The target was a beta-lactamase-inhibitor-like PepSY-like domain-containing protein from Phaeodactylibacter sp., possibly a single domain of it: MRIMAPLMLLLLSFSAKANDRIPERVKTAFEQRFPDVHELDVHWETRKDAIVATFSEGGGLKKAFFAEDGEWLETRVRLYPGQLPRPVLHHMERSHSNSDITFLAKVLHPGGFLYRIESETFEEVVIDLVDRHGALLETSRIPFTEGLELY

The starting design was a 68-residue minibinder: MTPEERFKNRLRDAYRRLHHLDHRGFPLLPEVKEELEARAEAGVPATDALARFEARLDELEAEAARRR

This is the structural model for those sequences.
């Protein structure tokens, strides 16, 4: 019986390479902020303006963003509509009344927190940043053909 | 539809697929990002670079489908 060469072996190789590129000071900052997360359960990637850790904590998907020098920038905690404050849910329903919503998150940063609502049209990703009272703080629109700007 | 329009539509679809993988928490490998940046900067024929990008997306999506 032939043993399949596992695609997992290739992914493990890529993961090991990705971890070798991450500065130790960033890994240390992550460990200090998320002490209960095992290092093998973290996927690291380098983006245009941040080093990003993707992991699960308490059953929820999270992404933590760091500067190259180890400064924590923000953490995005994946949410579902039932987890939103009513004023934020109301904003979402008024502004995105159909099934265009593709991603919701609570964004924690040094200055506090806000809510990130992603939606899409055929052409672009629309990102609304909303405070806990449902006030729109910022809207960004990024065409899919400029997809590198999302990362 | 012109060849240029078909290419643009394929590219849009490829980036949309990548973004959906990101939303699912599937680990995005740095080689995918490096490939895209090299295509944009080095003048690699856009069709060849897009085909390689689509092949990588196929692999990542297949891996994502195997996870719980």
């Amino acid at each position: 019986m032939r043993i399949m060469a596992p695609l997992m072996l290739l992914l493990l190789s890529f993961s090991a390479k990705a971890n070798d590129r991450i500065p130790e000071r960033v890994k240390t900052a992550f460990e200090q902020r998320f002490p209960d997360v095992h290092e093998l359960d973290v996927h690291w990637e380098t983006r245009k303006d941040a080093i990003v850790a993707t992991f699960s904590e308490g059953g929820g998907l999270k992404k933590a963003f760091f500067a190259e020098d180890g400064e924590w920038l923000e953490t995005r905690v994946r949410l579902y509509p039932g987890q939103l404050p009513r004023p934020v849910l109301h904003h979402m329903e008024r502004s995105h009344s159909n099934s265009d919503i593709t991603f919701l998150a609570k964004v924690l940063h040094p200055g506090g927190f806000l809510y990130r609502i992603e939606s899409e049209t055929f052409e672009e990703v629309v990102i609304d940043l909303v405070d806990r009272h449902g006030a729109l703080l910022e809207t960004s629109r990024i065409p899919f053909t400029e997809g590198l700007e999302l990362y | 539809m012109t060849p240029e329009e078909r290419f643009k539509n394929r590219l849009r679809d490829a980036y949309r697929r990548l973004h959906h993988l990101d939303h699912r928490g599937f680990p995005l490998l740095p080689e995918v990002k490096e490939e895209l940046e090299a295509r944009a900067e080095a003048g690699v024929p856009a069709t060849d670079a897009l085909a390689r990008f689509e092949a990588r997306l196929d692999e990542l999506e297949a891996e994502a489908a195997r996870r719980r």

The site on the target combined strands rich in charged residues (E45, R47, K63, R78, E118, E120) with a helical stretch around F144 and T145 and the loop residues L148 and Y151. The binder faced it with its first helix, the following loop and part of its second helix. Each step made one or more replacements in the current lead, the best design up to that point. All structures were computed, and every verdict on binding came from a predicted score for the interface, not from a measurement.

## Step 1: R24E

R24E, at the end of the binder's first helix, was predicted to strengthen binding. The arginine had only grazed target L61, whereas the glutamate formed a salt bridge with target R78. Offering that positive residue an opposite charge probably explained the gain, which came even though binder R16 lost its salt bridge to target E120. This variant became the current lead.

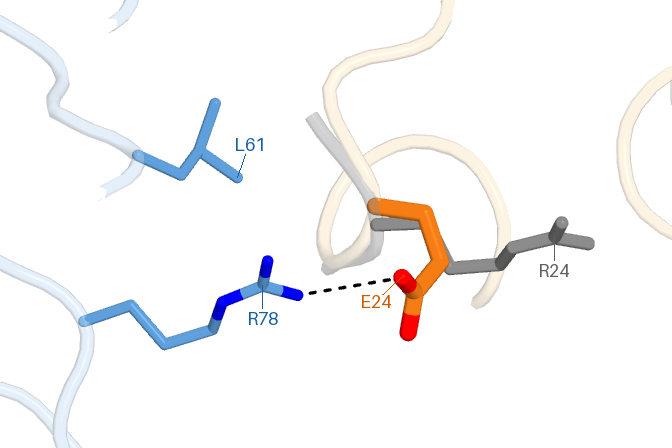
R24E beside target L61 and R78, with the old side chain in gray, the new one in orange and target residues in blue. Throughout, dashed lines are the polar contacts of just the one model drawn; only those that persist from model to model count as bonds in the text.

## Step 2: G25E

With G25E, in the binder's loop, the modelled interaction got much weaker. The glycine had lightly touched target T54 and L61, and the variant could not be placed reliably. There may have been no room for a side chain, or the turn may have needed glycine's backbone freedom. G25 stayed.

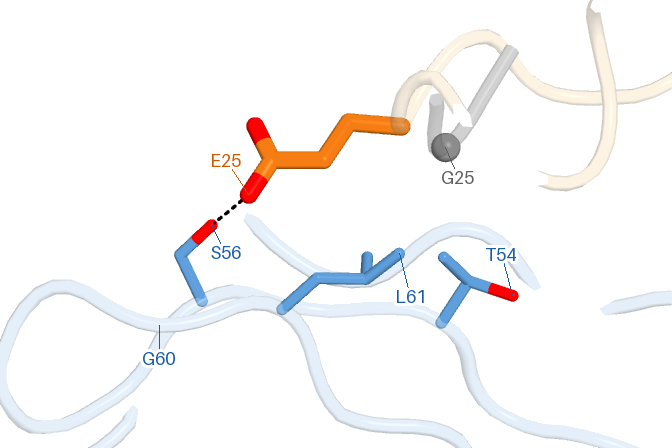
G25E with target T54, S56, G60 and L61.

## Step 3: H23F

H23F, in the first helix, was predicted to destabilize the complex severely. The histidine had rested against target T102 and F103, hydrogen bonding to target E118 and the T102 backbone, while its own backbone bonded to target R78. No dependable pose emerged with phenylalanine, whose ring cannot make histidine's hydrogen bonds, a likely cause of the loss. The replacement was dropped.

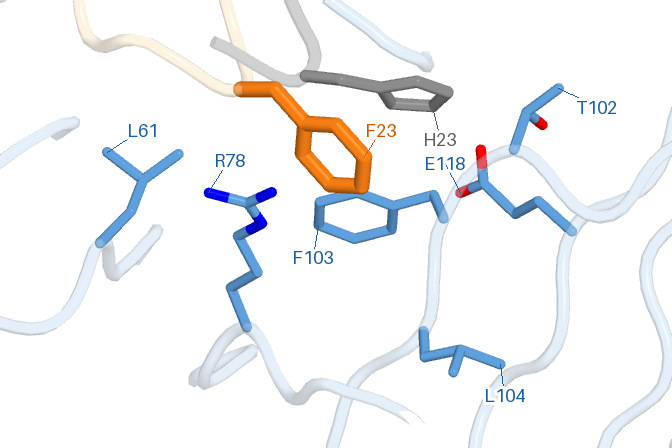
H23F among target R78, T102, F103 and E118.

## Step 4: E24D

Shortening the binder's new acid with E24D left predicted binding about the same. Aspartate kept the salt bridge with target R78, suggesting that charge mattered more here than reach. The current lead retained E24.

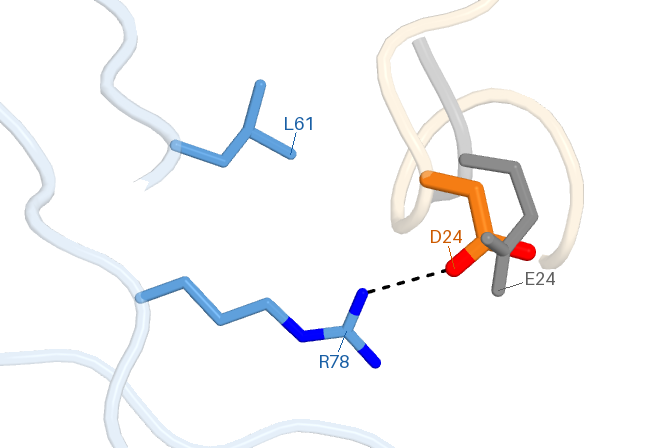
E24D next to target L61 and R78.

## Step 5: R16Y and R67K

R16Y in the first helix, paired with R67K in the third, was far inferior by the score. Binder R16 had lain against target E120 and F144, while R67 had no lasting target contact. The variant's placement was uncertain. Its location made R16Y the likelier cause, but this step did not separate the two, and neither was kept.

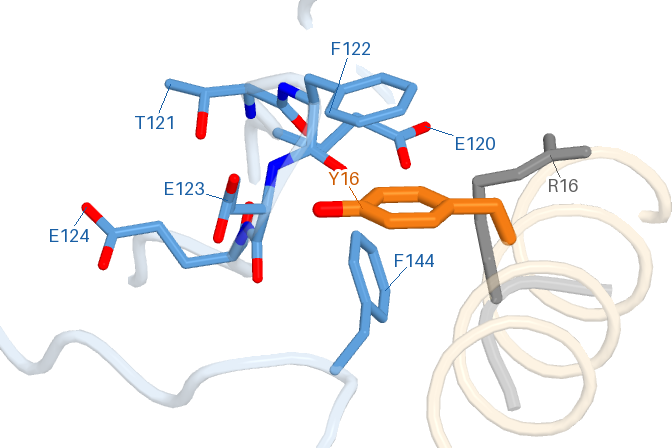
R16Y, laid onto the earlier design's pose, near target E120, F122, E123 and F144.

## Step 6: D22P

D22P, late in the first helix, was predicted to weaken binding greatly. Although close to the like charge of target E45, the aspartate had formed salt bridges with target R47 and K63, made a backbone hydrogen bond to K63 and touched target Y151. The proline variant had no trustworthy pose. Proline removes the charge and tends to disrupt helices, and either could have been responsible. D22 remained.

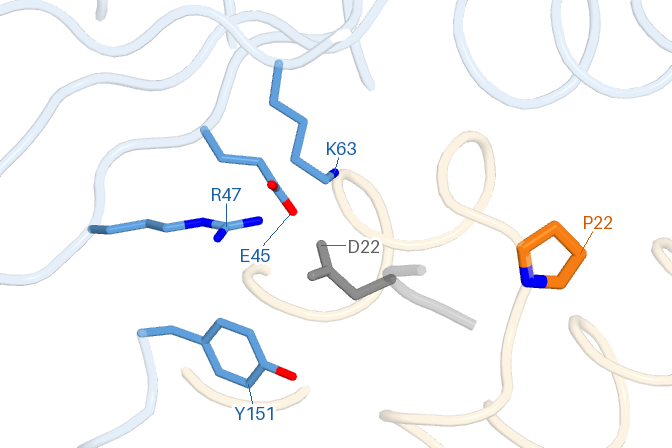
D22P, overlaid on the earlier design's pose, with target E45, R47, K63 and Y151.

## Step 7: H19R

The modelled interaction got weaker with H19R, also in the first helix. Histidine had hydrogen bonded to target E118 and Y151 and packed against target V125 and L150. Arginine kept the V125 contact and formed salt bridges with target E118 and E120, but the binder shifted and its H20 lost a hydrogen bond to E120. The new charge pairs apparently did not make up for histidine's compact fit, and H19 was retained.

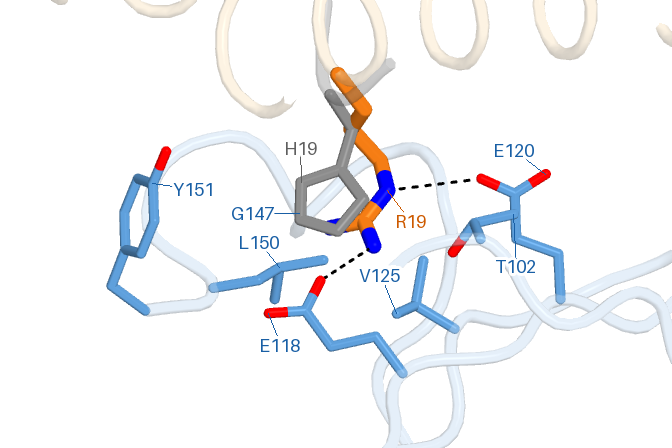
H19R among target E118, E120, V125, L150 and Y151.

## Step 8: Y15Q and L29Y

Together, Y15Q in the first helix and L29Y in the loop were predicted to destabilize the complex. Position 15 traded packing against target G147 and L148 for a hydrogen bond to the backbone of target F144. Position 29, previously without a steady partner, now met target E45 and R47. The pose moved, and binder H19 and D22 lost contacts with target Y151. The cost could not be assigned to either replacement, and both were set aside.

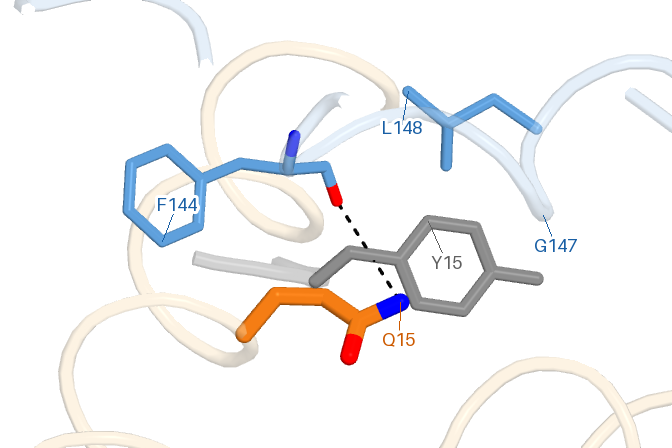
Y15Q with target F144, G147 and L148.

## Step 9: R16M

R16M was predicted to weaken binding sharply. Where the binder's arginine had packed against target E120 and F144, methionine gave no reliable model of the complex. Methionine is long and flexible but, like the tyrosine tried earlier, uncharged. A positive charge may therefore have mattered beside this acidic patch even without a steady salt bridge. R16 stayed.

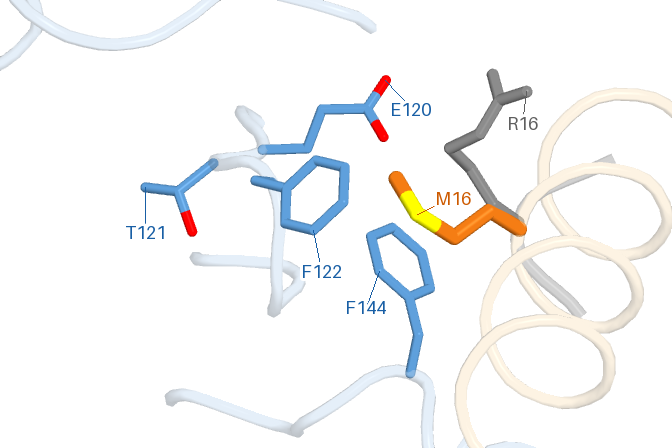
R16M, laid onto the earlier design's pose, near target E120, T121, F122 and F144.

## Step 10: E34W

E34W, in the second helix, came out roughly level by the score. Neither side chain held a consistent contact with the target, which probably explained the tolerance. The pose shifted and binder Y15 picked up target T145, but the current lead stood.

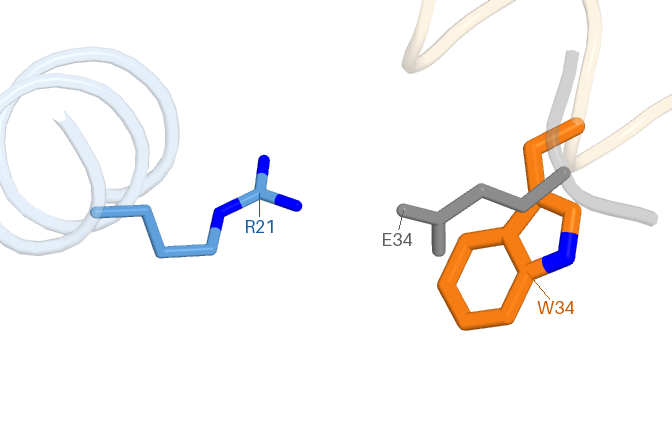
E34W with target R21.

## Step 11: K33R

Predicted binding was essentially unchanged by K33R in the second helix. Lysine and arginine, both long and positive, each leaned on target L148 and seemed interchangeable. K33 was kept.

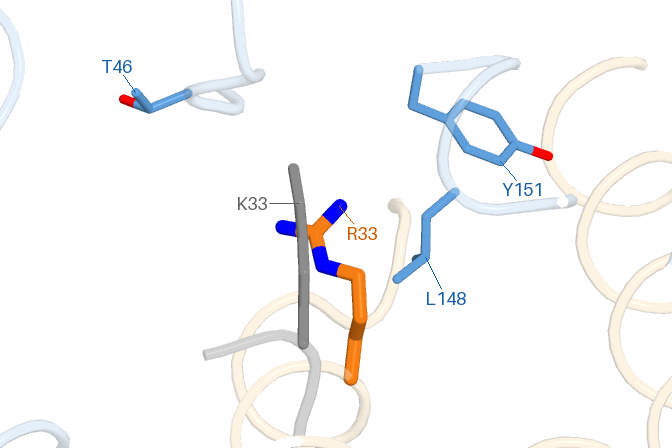
K33R near target T46, L148 and Y151.

## Step 12: G25I

G25I was predicted to destabilize the complex greatly. In place of the loop glycine's glancing contact with target T54 and L61, there was no convincing pose. An acidic and a hydrophobic side chain had now fared alike, pointing to space or backbone shape as the constraint. The glycine remained.

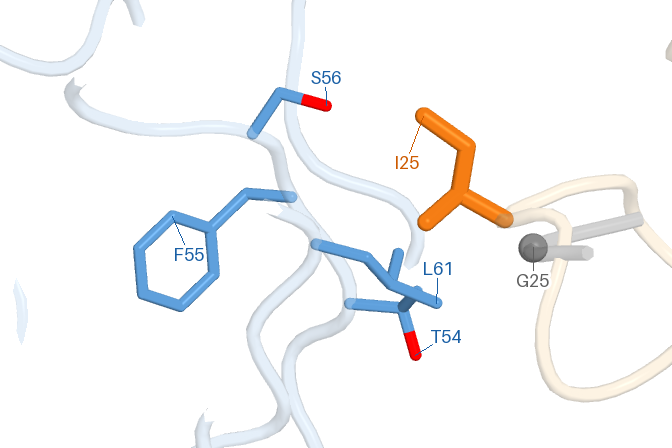
G25I with target T54, F55, S56 and L61.

## Step 13: K8T and R39I

With K8T in the first helix and R39I in the second, the modelled interaction got much stronger. Binder K8 had just brushed target T145, and T8, R39 and I39 made no steady target contact. The binder repositioned so that its R12, Y15 and H19 gained packing against target E123, T145 and Y151 respectively, while other contacts, including H19 with target V125, fell away. These exchanges did not clearly explain so large a gain, and neither replacement could be credited alone. Both entered the current lead.

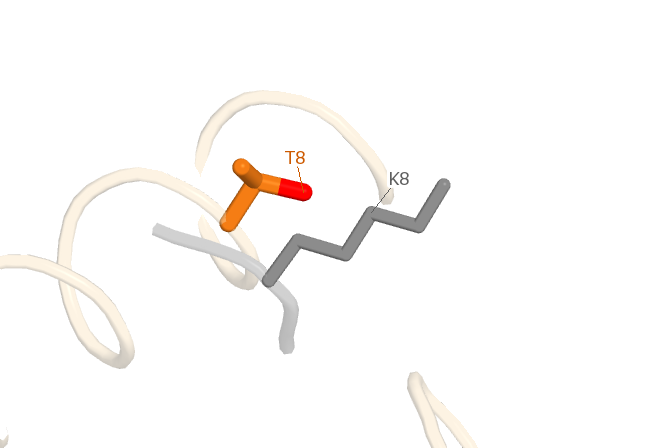
K8T, with no target residue close enough to be drawn.

## Step 14: A40K

A40K, in the second helix, was superior by the score. Alanine had no regular contact with the target, but lysine hydrogen bonded to the backbone of target T145 and formed a salt bridge with target E146. Its length and positive tip plausibly added an anchor on the target's helical stretch. K40 was carried forward.

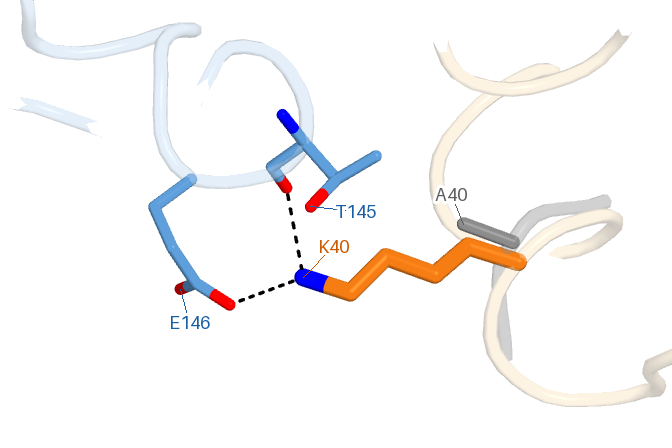
A40K beside target T145 and E146.

## Step 15: E37V

E37V, in the same helix, made little difference to predicted binding. Glutamate had skimmed target L148, and valine found no steady partner. Binder R16 lost its packing against target E120, and binder K40 its salt bridge with target E146, hinting that this bridge was not the whole of lysine's benefit. The current lead kept E37.

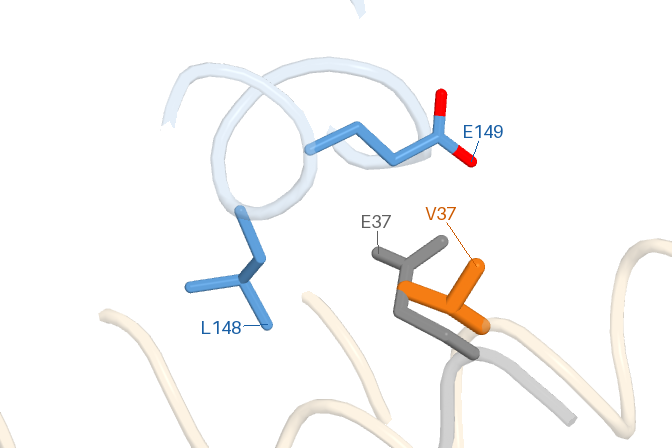
E37V near target L148 and E149.

## Step 16: L11Y

L11Y, in the first helix, was predicted to weaken binding substantially. Both residues packed against target T145. Elsewhere, binder L28 lost a backbone hydrogen bond to target H43 and binder K40 its bridge to target E146, while binder H19 regained target V125. The larger ring may have fitted poorly, but the contacts did not account for the size of the drop. L11 stayed.

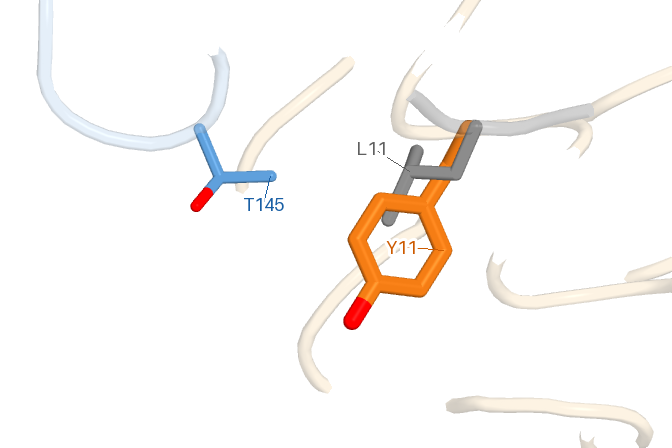
L11Y next to target T145.

## Step 17: R12A

R12A, in the first helix, was inferior by the score. Arginine had stretched across target F122, E123 and F144, whereas alanine scarcely reached target F144 and T145. Binder K40's bridge to target E146 also disappeared. Losing the long side chain's packing was the likely cost, and R12 was retained.

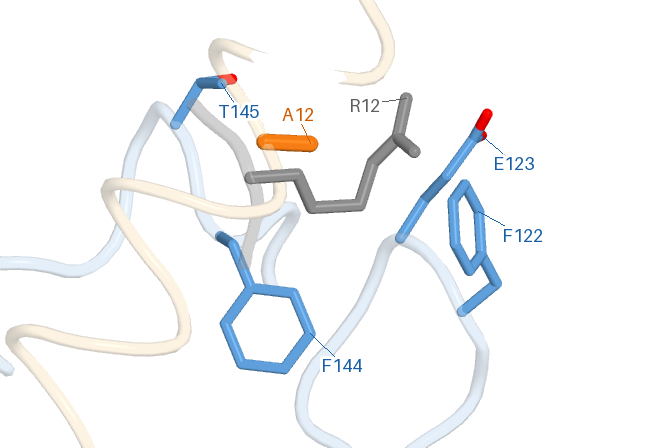
R12A with target F122, E123, F144 and T145.

## The final design

The best design carried K8T, R24E, R39I and A40K, and was predicted to bind far more strongly than the start, with a confidently modelled interface: MTPEERFTNRLRDAYRRLHHLDHEGFPLLPEVKEELEAIKEAGVPATDALARFEARLDELEAEAARRR

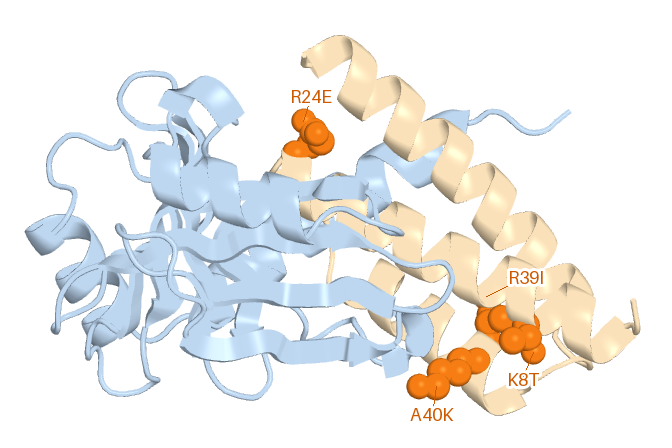
The whole final complex, with the target in pale blue, the binder in pale orange and side chains that differ from the start as orange spheres.

## What the target wants

The predictions favored a first helix with packing at one end and polar contacts at the other. Binder L11, R12, Y15 and R16 covered the region around target F144 and T145, with leucine preferred to tyrosine at 11 and long, positive side chains favored at 12 and 16. Binder histidines 19 and 23 both hydrogen bonded to target E118. Binder D22 paired with target R47 and K63, and either acid at 24 paired with target R78.

Beyond that helix, the predictions favored glycine at binder position 25, a lysine at 40 reaching target T145 and E146, and T8 with I39 as a pair. Positions 33, 34 and 37 tolerated the replacements tried. The predictions argued against bulky side chains at 25, proline at 22, neutral residues at 16, a short side chain at 12, and giving up the histidines for arginine at 19 or phenylalanine at 23.